# Fitting a minibinder to a bacterial DNA-binding protein

An isoleucine flanked by arginines offers a spot of hydrocarbon on a largely polar, positively charged surface. It belongs to our target, a DNA-binding protein from Pseudomonadota, paired here with a 90-residue minibinder. Every structure and outcome below is computed, and none comes from measurement.

Target sequence: MQMESPDTTTLRELQLTAQFGGLLSTSDIAQLLRYRTPQAVRKARIRGALTIPMQQLPGRRGLYATARAVAVYLEELASNTTSAPQEAPIDVPVNQ

Starting binder: SPASIRGSRALLEAMGEELDDLLAVITSPADRALGAELRRQFEEFARENRNKPIEQVKARLKRLIADFARKNSGLARRYPQAFDNMLDLI

Structure prediction before any mutation:
Amino acid sequence: MQMESPDTTTLRELQLTAQFGGLLSTSDIAQLLRYRTPQAVRKARIRGALTIPMQQLPGRRGLYATARAVAVYLEELASNTTSAPQEAPIDVPVNQ
Amino acid sequence: SPASIRGSRALLEAMGEELDDLLAVITSPADRALGAELRRQFEEFARENRNKPIEQVKARLKRLIADFARKNSGLARRYPQAFDNMLDLI
């Protein structure tokens, strides 16, 4: 009877798509994840702390992540923090 | 190692974004020509180094940026935050 329920990753993807149009720039990721600056996102990627796949697009400057890649990352983050105490450290800054 | 090469590629991508940020704020034609020359030297550097270990890339990239800033000290003086941002990545 129930054909399917959207999983939480798909719901996150839809929300991100509505807000950002399906692609997130480094600046959009900084805003979403509460990094102080896009520079902080860049540093986190260099050290391997932020693992969202990003790519250069033809005819556009900068790097972009798909809303789906970001939704997957957020779901992984939520799953890890749900099974740990609230004070558990998270490498990805959500509050600076 | 693959992690080291992934780090190198992330560093090079980040530096490209910092250089794009610099070029977006330059207002004088002379400084824009210098910024474009740095961008060109960086693109060649990136092509040659994207498969090198990150510590080697960091050392070489620091030299590229520092040498350019020294040879073009007026540009570095007028845009000190941009050069600080670039060096902070390294």

Each mutant is compared with the parent sequence, meaning the best design so far. Substitutions are always in the binder.

## Helix 5 and the target's Gln39 and Lys43

Binder Leu89, in helix 5, rests against target Gln39. If the parent sequence acquires Leu89→Ile, which way does binding move?

Prediction: Upward, most likely. Ile89 keeps the Gln39 contact and also reaches target Lys43. In helix 1, binder Ala14 now meets target Ile46, while Glu18 and Asp20 gain hydrogen bonds to target Gln39 and the Gly62 backbone, respectively. Branching closer to the backbone may help the whole binder settle. Ile89 is carried forward.

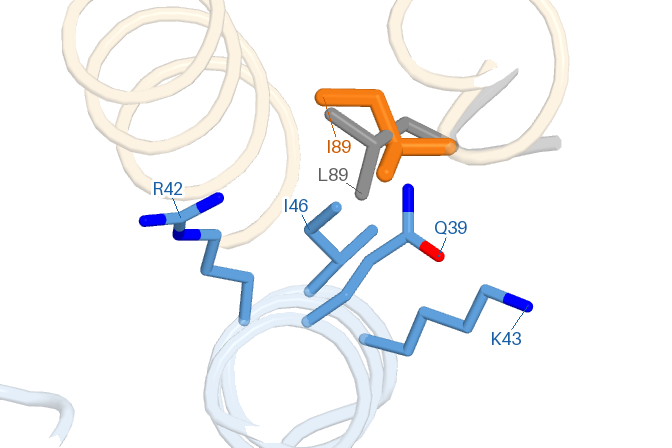
Leu89→Ile, with the old side chain gray, the new one orange, and target Gln39, Arg42, Lys43 and Ile46 blue. Throughout, dashed lines are the polar contacts of just the one model drawn; the description keeps to bonds found in a majority of the models.

Binder Asp88 forms a salt bridge with target Lys43. What consequence does Asp88→Arg have for binding?

Prediction: Essentially none. Arg88 only grazes target Gln39 and Lys43, and binder Ile89 picks up a contact with target Arg42. Since even a charge reversal is tolerated, this salt bridge probably contributes little. The parent sequence keeps Asp88.

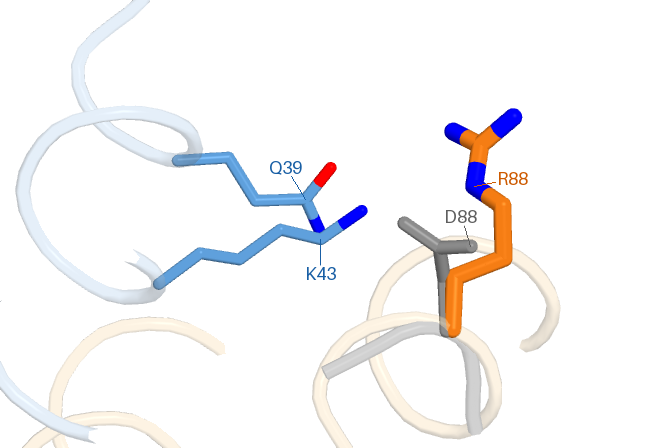
Asp88→Arg beside target Gln39 and Lys43.

## Helix 1 and the surface around target Ile46

Binder Leu11 lies against target Ile46. Is the Leu11→Tyr mutant likely to gain or lose affinity?

Prediction: Likely to lose a great deal. No reliable bound arrangement emerges, so there are no new contacts to describe. Tyrosine's broad ring and polar hydroxyl may fit poorly where leucine meets the target. Leu11 stays.

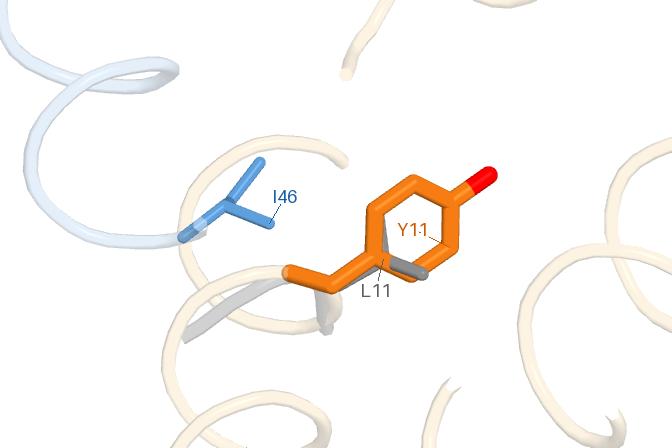
Leu11→Tyr laid onto the parent's pose, with target Ile46.

Binder Ala10 touches target Arg45 and Ile46. True or false: the Ala10→Trp mutant would outperform the parent sequence.

Prediction: False, it is expected to fall far short. Its placement on the target is uncertain. Exchanging a methyl group for a rigid double ring plausibly demands more room than this position offers, and the substitution is dropped.

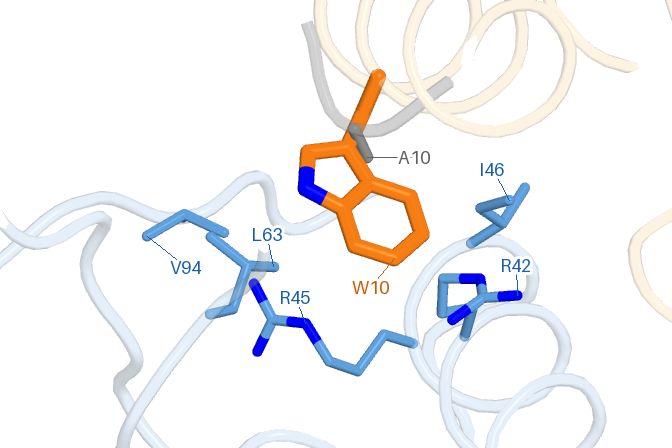
Ala10→Trp with target Arg42, Arg45, Ile46 and Leu63.

Binder Ala10 therefore still sits against target Arg45 and Ile46. What's the verdict on Ala10→Leu?

Prediction: Favourable, with improved computed binding. Leu10 has the same partners as alanine. Elsewhere, binder Glu18 and Ile89 gain packing against target Arg42, and binder Asn85 against target Gln39. Leucine probably covers Ile46 and the hydrocarbon stem of Arg45 more fully, without tryptophan's bulk. Leu10 joins the parent sequence.

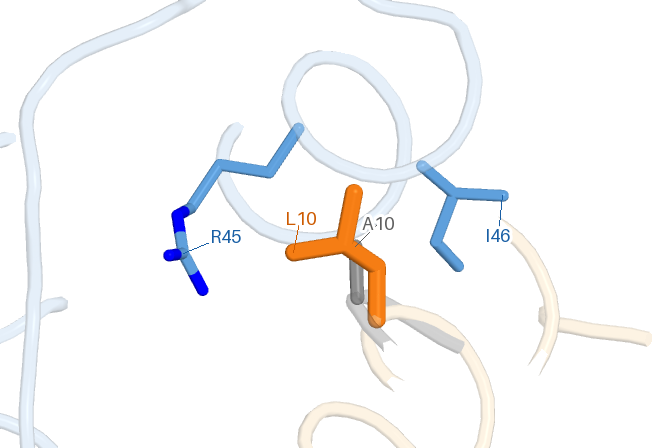
Ala10→Leu beside target Arg45 and Ile46.

Binder Leu10 now covers target Arg45 and Ile46, while binder Asp20 touches target Arg61 and hydrogen-bonds to the Gly62 backbone. With Leu10→Glu + Asp20→Tyr, would the binder hold on more firmly?

Prediction: No, far less firmly, and the mutant has no dependable docking position. A carboxylate beside Ile46 could be costly to strip of water, and tyrosine could disturb the contact with the target loop. Their effects cannot be separated here, and neither is kept.

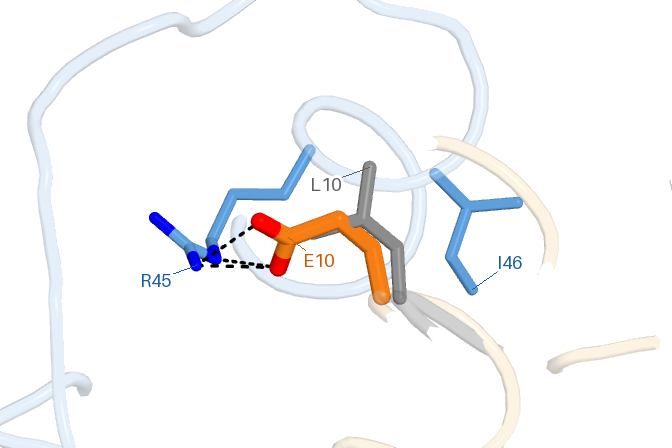
The Leu10→Glu substitution with target Arg45 and Ile46.

Binder Glu13 makes a salt bridge with target Arg45 and leans on Leu63. Suppose the parent sequence acquires Glu13→Phe: in which direction does binding move?

Prediction: Sharply downward, most likely. Phe13 lies against target Gln56, Gly62 and Leu63, and the salt bridge is gone. Binder Leu10 and Ala14 lose touch with target Ile46, and binder Glu17 loses its hydrogen bond to target Thr26. The glutamate may help position helix 1 in a way that the ring cannot, and it stays.

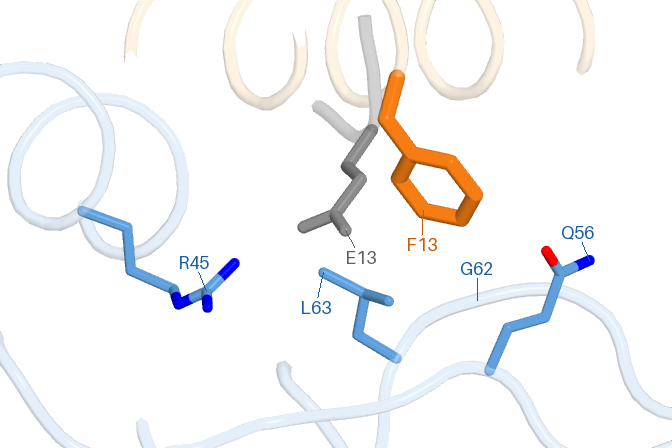
Glu13→Phe among target Arg45, Gln56, Gly62 and Leu63.

## Where helices 1 and 5 meet the target

Binder Leu11 contacts target Ile46, and binder Ile89 nestles among target Gln39, Arg42, Lys43 and Ile46. What does Leu11→Ala + Ile89→Ser do to binding?

Prediction: Binding is expected to become much weaker, and no convincing complex forms. Both substitutions remove hydrocarbon from around Ile46, which probably undermines the packing, although the share due to each is unknown. The parent sequence is unchanged.

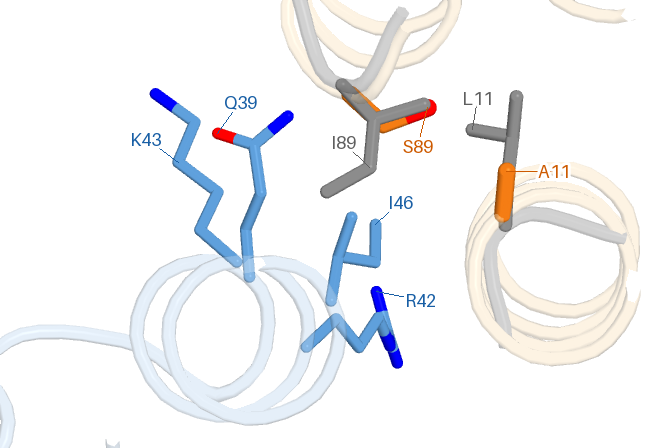
Leu11→Ala + Ile89→Ser laid onto the parent's pose, with target Gln39, Arg42, Lys43 and Ile46.

Binder Ile89 has mixed company on the target: polar Gln39, charged Arg42 and Lys43, and nonpolar Ile46. Should Ile89→Glu gain or lose affinity?

Prediction: It is likely to lose heavily. Glu89 hydrogen-bonds to Gln39 and touches Arg42 and Ile46, but forms no salt bridge. Binder Ala14 parts from target Ile46, and binder Asp20 loses its bond to the target's Gly62 backbone. Despite the positive charges nearby, this position seems to call for nonpolar packing. Ile89 is retained.

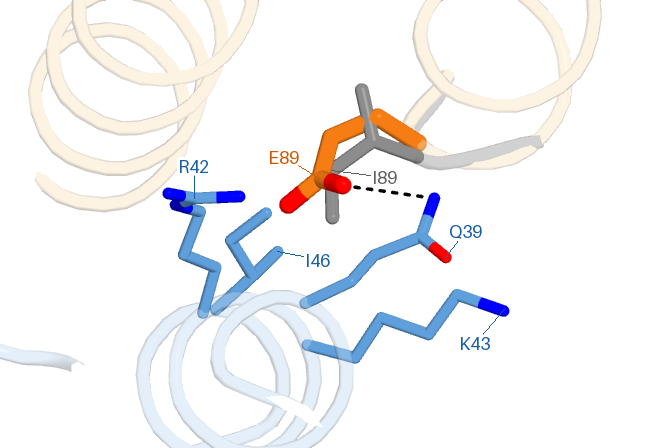
Ile89→Glu among target Gln39, Arg42, Lys43 and Ile46.

Binder Asp88 still pairs with target Lys43. True or false: Asp88→Tyr would bind better than the parent sequence.

Prediction: False, the two are expected to roughly tie. Tyr88 lies against target Gln39 and Lys43, and its backbone hydrogen-bonds to Lys43. Meanwhile, binder Asp20 and Asn85 lose their hydrogen bonds to target Gly62 and Gln39, respectively, and binder Ile89 leaves target Arg42. Gains and losses may cancel, though the arginine mutant also suggests a permissive position. Asp88 remains.

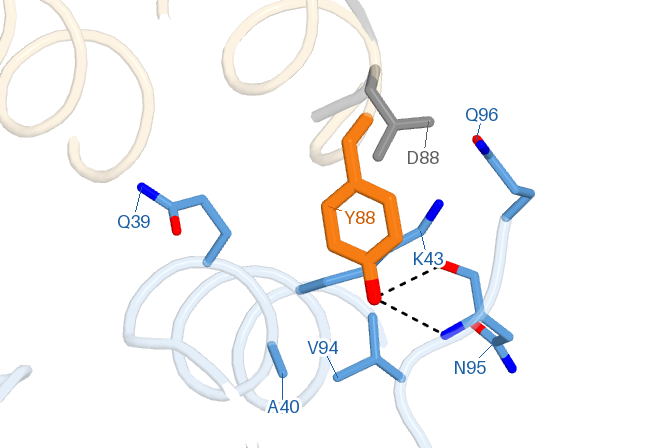
Asp88→Tyr with nearby target residues, including Gln39, Ala40 and Lys43.

## The acidic side of helix 1

Binder Glu13 pairs with target Arg45 and touches Leu63, while binder Asp21 forms a salt bridge with target Arg42. What's the verdict on Glu13→Ile + Asp21→Glu?

Prediction: Unfavourable, with far weaker modelled binding. Ile13 touches target Gln56 and Leu63 but cannot make the Arg45 salt bridge, whereas Glu21 keeps the bridge to Arg42. Binder Arg39 gains contact with target Arg61, but binder Ala14, Glu17 and Glu18 lose packing against target Ile46, Leu63 and Arg42, respectively. Losing the charge at position 13 is a plausible cause, as with phenylalanine, though the longer acid at 21 may contribute. Neither is adopted.

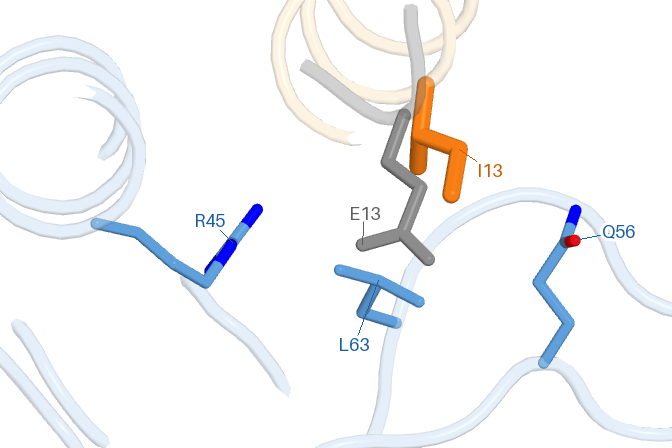
The Glu13→Ile substitution with target Arg45, Gln56 and Leu63.

Binder Asp21 offers its negative charge to target Arg42. Given Asp21→Tyr, would the binder grip more firmly?

Prediction: No, its computed grip is much weaker. Tyr21 both touches Arg42 and hydrogen-bonds to it, but a bulky neutral side chain is apparently a poor replacement for a compact charged partner. Asp21 stays.

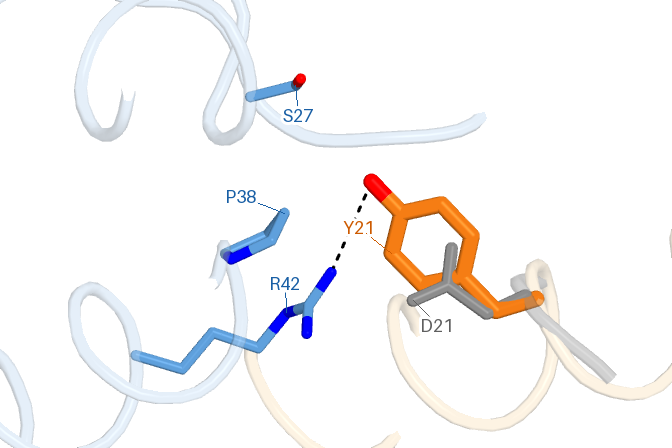
Asp21→Tyr near target Ser27, Pro38 and Arg42.

## A binder loop and the surroundings of target Ile46

Binder Lys52 sits in a loop and makes no lasting contact with the target. If the parent sequence takes on Lys52→Leu, where does binding go?

Prediction: Probably nowhere; it stays about flat. Leu52 does not engage the target either, which likely explains why exchanging charge for hydrocarbon matters so little. It is not carried forward.

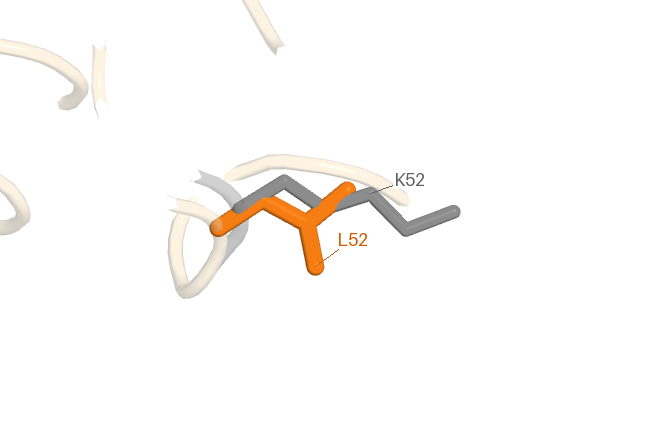
Lys52→Leu, with no target residue close enough to be drawn.

Back in helix 1, binder Leu11 rests on target Ile46. What consequence does Leu11→Glu have?

Prediction: Modelled binding becomes far weaker. Glu11 finds no steady partner on the target, and the binder shifts, with its Asn85 and Ile89 losing packing against target Gln39 and Arg42, respectively. Together with the tyrosine mutant, this suggests a need for a nonpolar side chain of about leucine's size. Leu11 is kept.

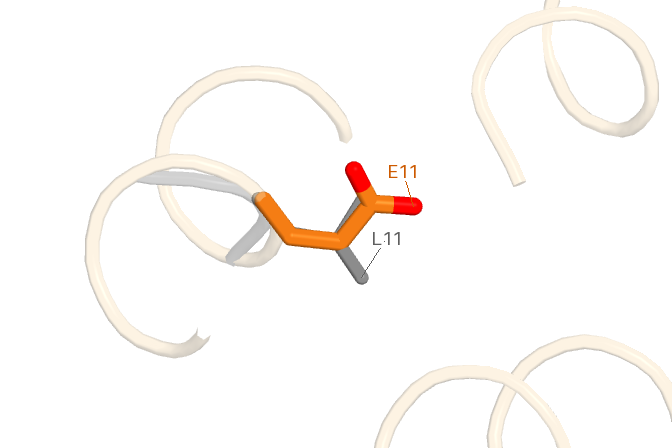
Leu11→Glu with the parent binder laid onto the new pose and no target residue near enough to be drawn.

Neither binder Gly7, in helix 1, nor Ile54, in helix 3, touches the target consistently. Is Gly7→Arg + Ile54→Phe likely to gain or lose affinity?

Prediction: Likely to gain. Arg7 hydrogen-bonds to the backbone of target Ile46, and Phe54 settles against the same residue. The larger side chains appear to span gaps that the originals leave open, and replacing glycine may also steady helix 1. Neither substitution is tested alone, so the credit belongs to the pair. Both enter the parent sequence.

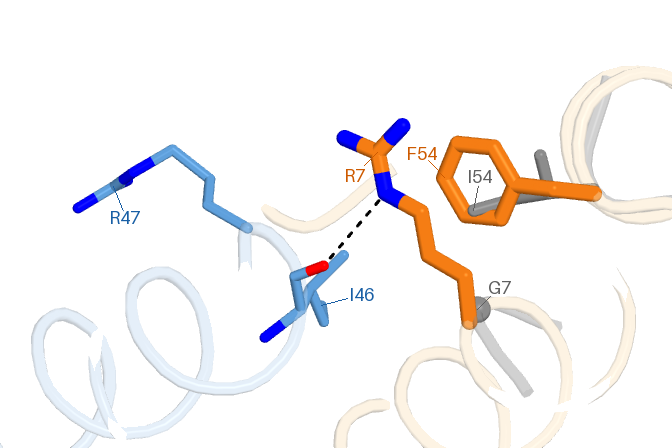
Gly7→Arg + Ile54→Phe beside target Ile46 and Arg47.

## Helix 1 along target Arg42 and Ile46

Binder Ala14 fits against target Arg42 and Ile46, and binder Asp21 bridges to that arginine. True or false: Ala14→Val + Asp21→Glu would outperform the parent sequence.

Prediction: False, it is expected to underperform. Both new residues keep the old contacts, but the binder loses Glu13's salt bridge to target Arg45, Asp20's bond to the target's Gly62 backbone and Phe54's contact with target Ile46. Extra bulk at either position may nudge the surfaces apart. The pair is set aside.

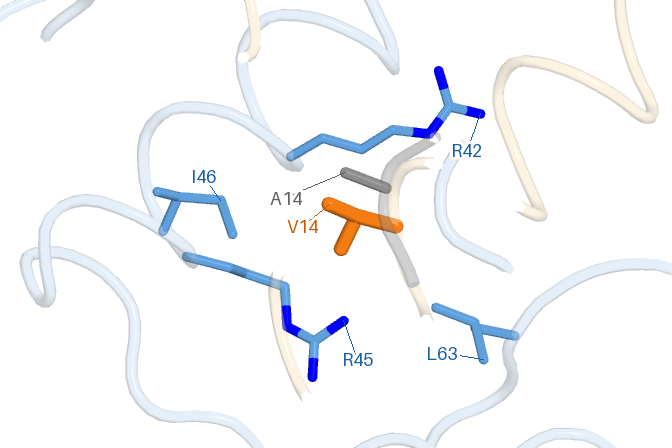
The Ala14→Val substitution among target Arg42, Arg45, Ile46 and Leu63.

Binder Asp21 thus remains paired with target Arg42. What's the verdict on Asp21→Trp?

Prediction: Strongly unfavourable, with much weaker computed binding. Trp21 makes no stable contact with the target. As with tyrosine, the likely cost is trading a salt bridge for a large uncharged ring. Asp21 is retained.

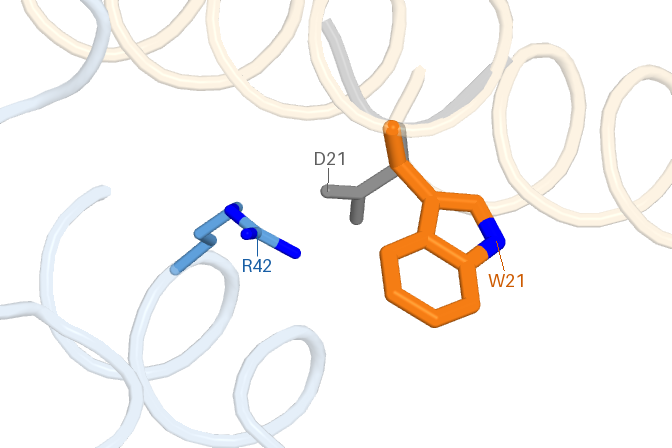
Asp21→Trp with target Arg42.

Binder Leu10 lies over target Arg45 and Ile46, and binder Asp21 bridges to target Arg42. With Leu10→Asp + Asp21→Ser, would the binder hold the target more firmly?

Prediction: No, far less firmly, and its position on the target is unresolved. Aspartate puts charge where leucine supplies hydrocarbon, and serine cannot form a salt bridge. Either or both could be responsible, and neither is kept.

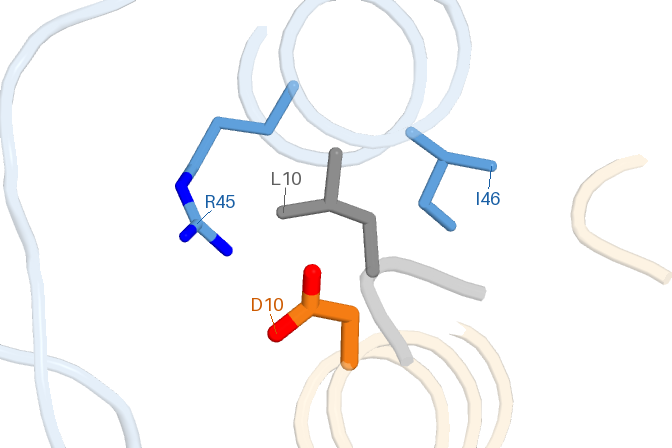
The Leu10→Asp substitution with target Arg45 and Ile46.

## The whole interface

The best design carries Gly7→Arg + Ala10→Leu + Ile54→Phe + Leu89→Ile. It is predicted to bind far better than the starting binder, and its interface is modelled with confidence.

Final sequence: SPASIRRSRLLLEAMGEELDDLLAVITSPADRALGAELRRQFEEFARENRNKPFEQVKARLKRLIADFARKNSGLARRYPQAFDNMLDII

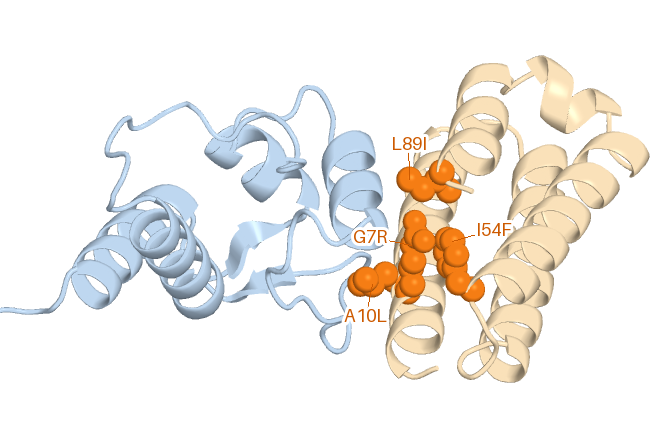
The final complex, with the target pale blue, the binder pale orange and the side chains that differ from the start as orange spheres.

The predictions favour a fitted nonpolar collar around target Ile46: leucines at binder positions 10 and 11, isoleucine at 89 and probably a small residue at 14, although valine there is tested only in a pair. Binder Arg7 and Phe54 together extend this collar with a hydrogen bond to the target backbone and aromatic packing.

They also favour acids facing the target's arginines, with binder Glu13 at Arg45 and binder Asp21 at Arg42. Binder Glu17 and Glu18 bridge to Arg42 too, and Asp20 meets the target loop at Arg61 and Gly62, but no mutant isolates their contributions. Binder positions 52 and 88 tolerate the substitutions tried, so a salt bridge in a model is not necessarily an important one.

The predictions argue against tryptophan at 10, tyrosine at 11, glutamate at 11 or 89, and uncharged replacements for the acids at 13 and 21. Acids at 10 also look risky, on the evidence of paired substitutions. On this positively charged site, the favoured binder places negative charge where it can pair with an arginine and keeps hydrocarbon against the side chain of Ile46.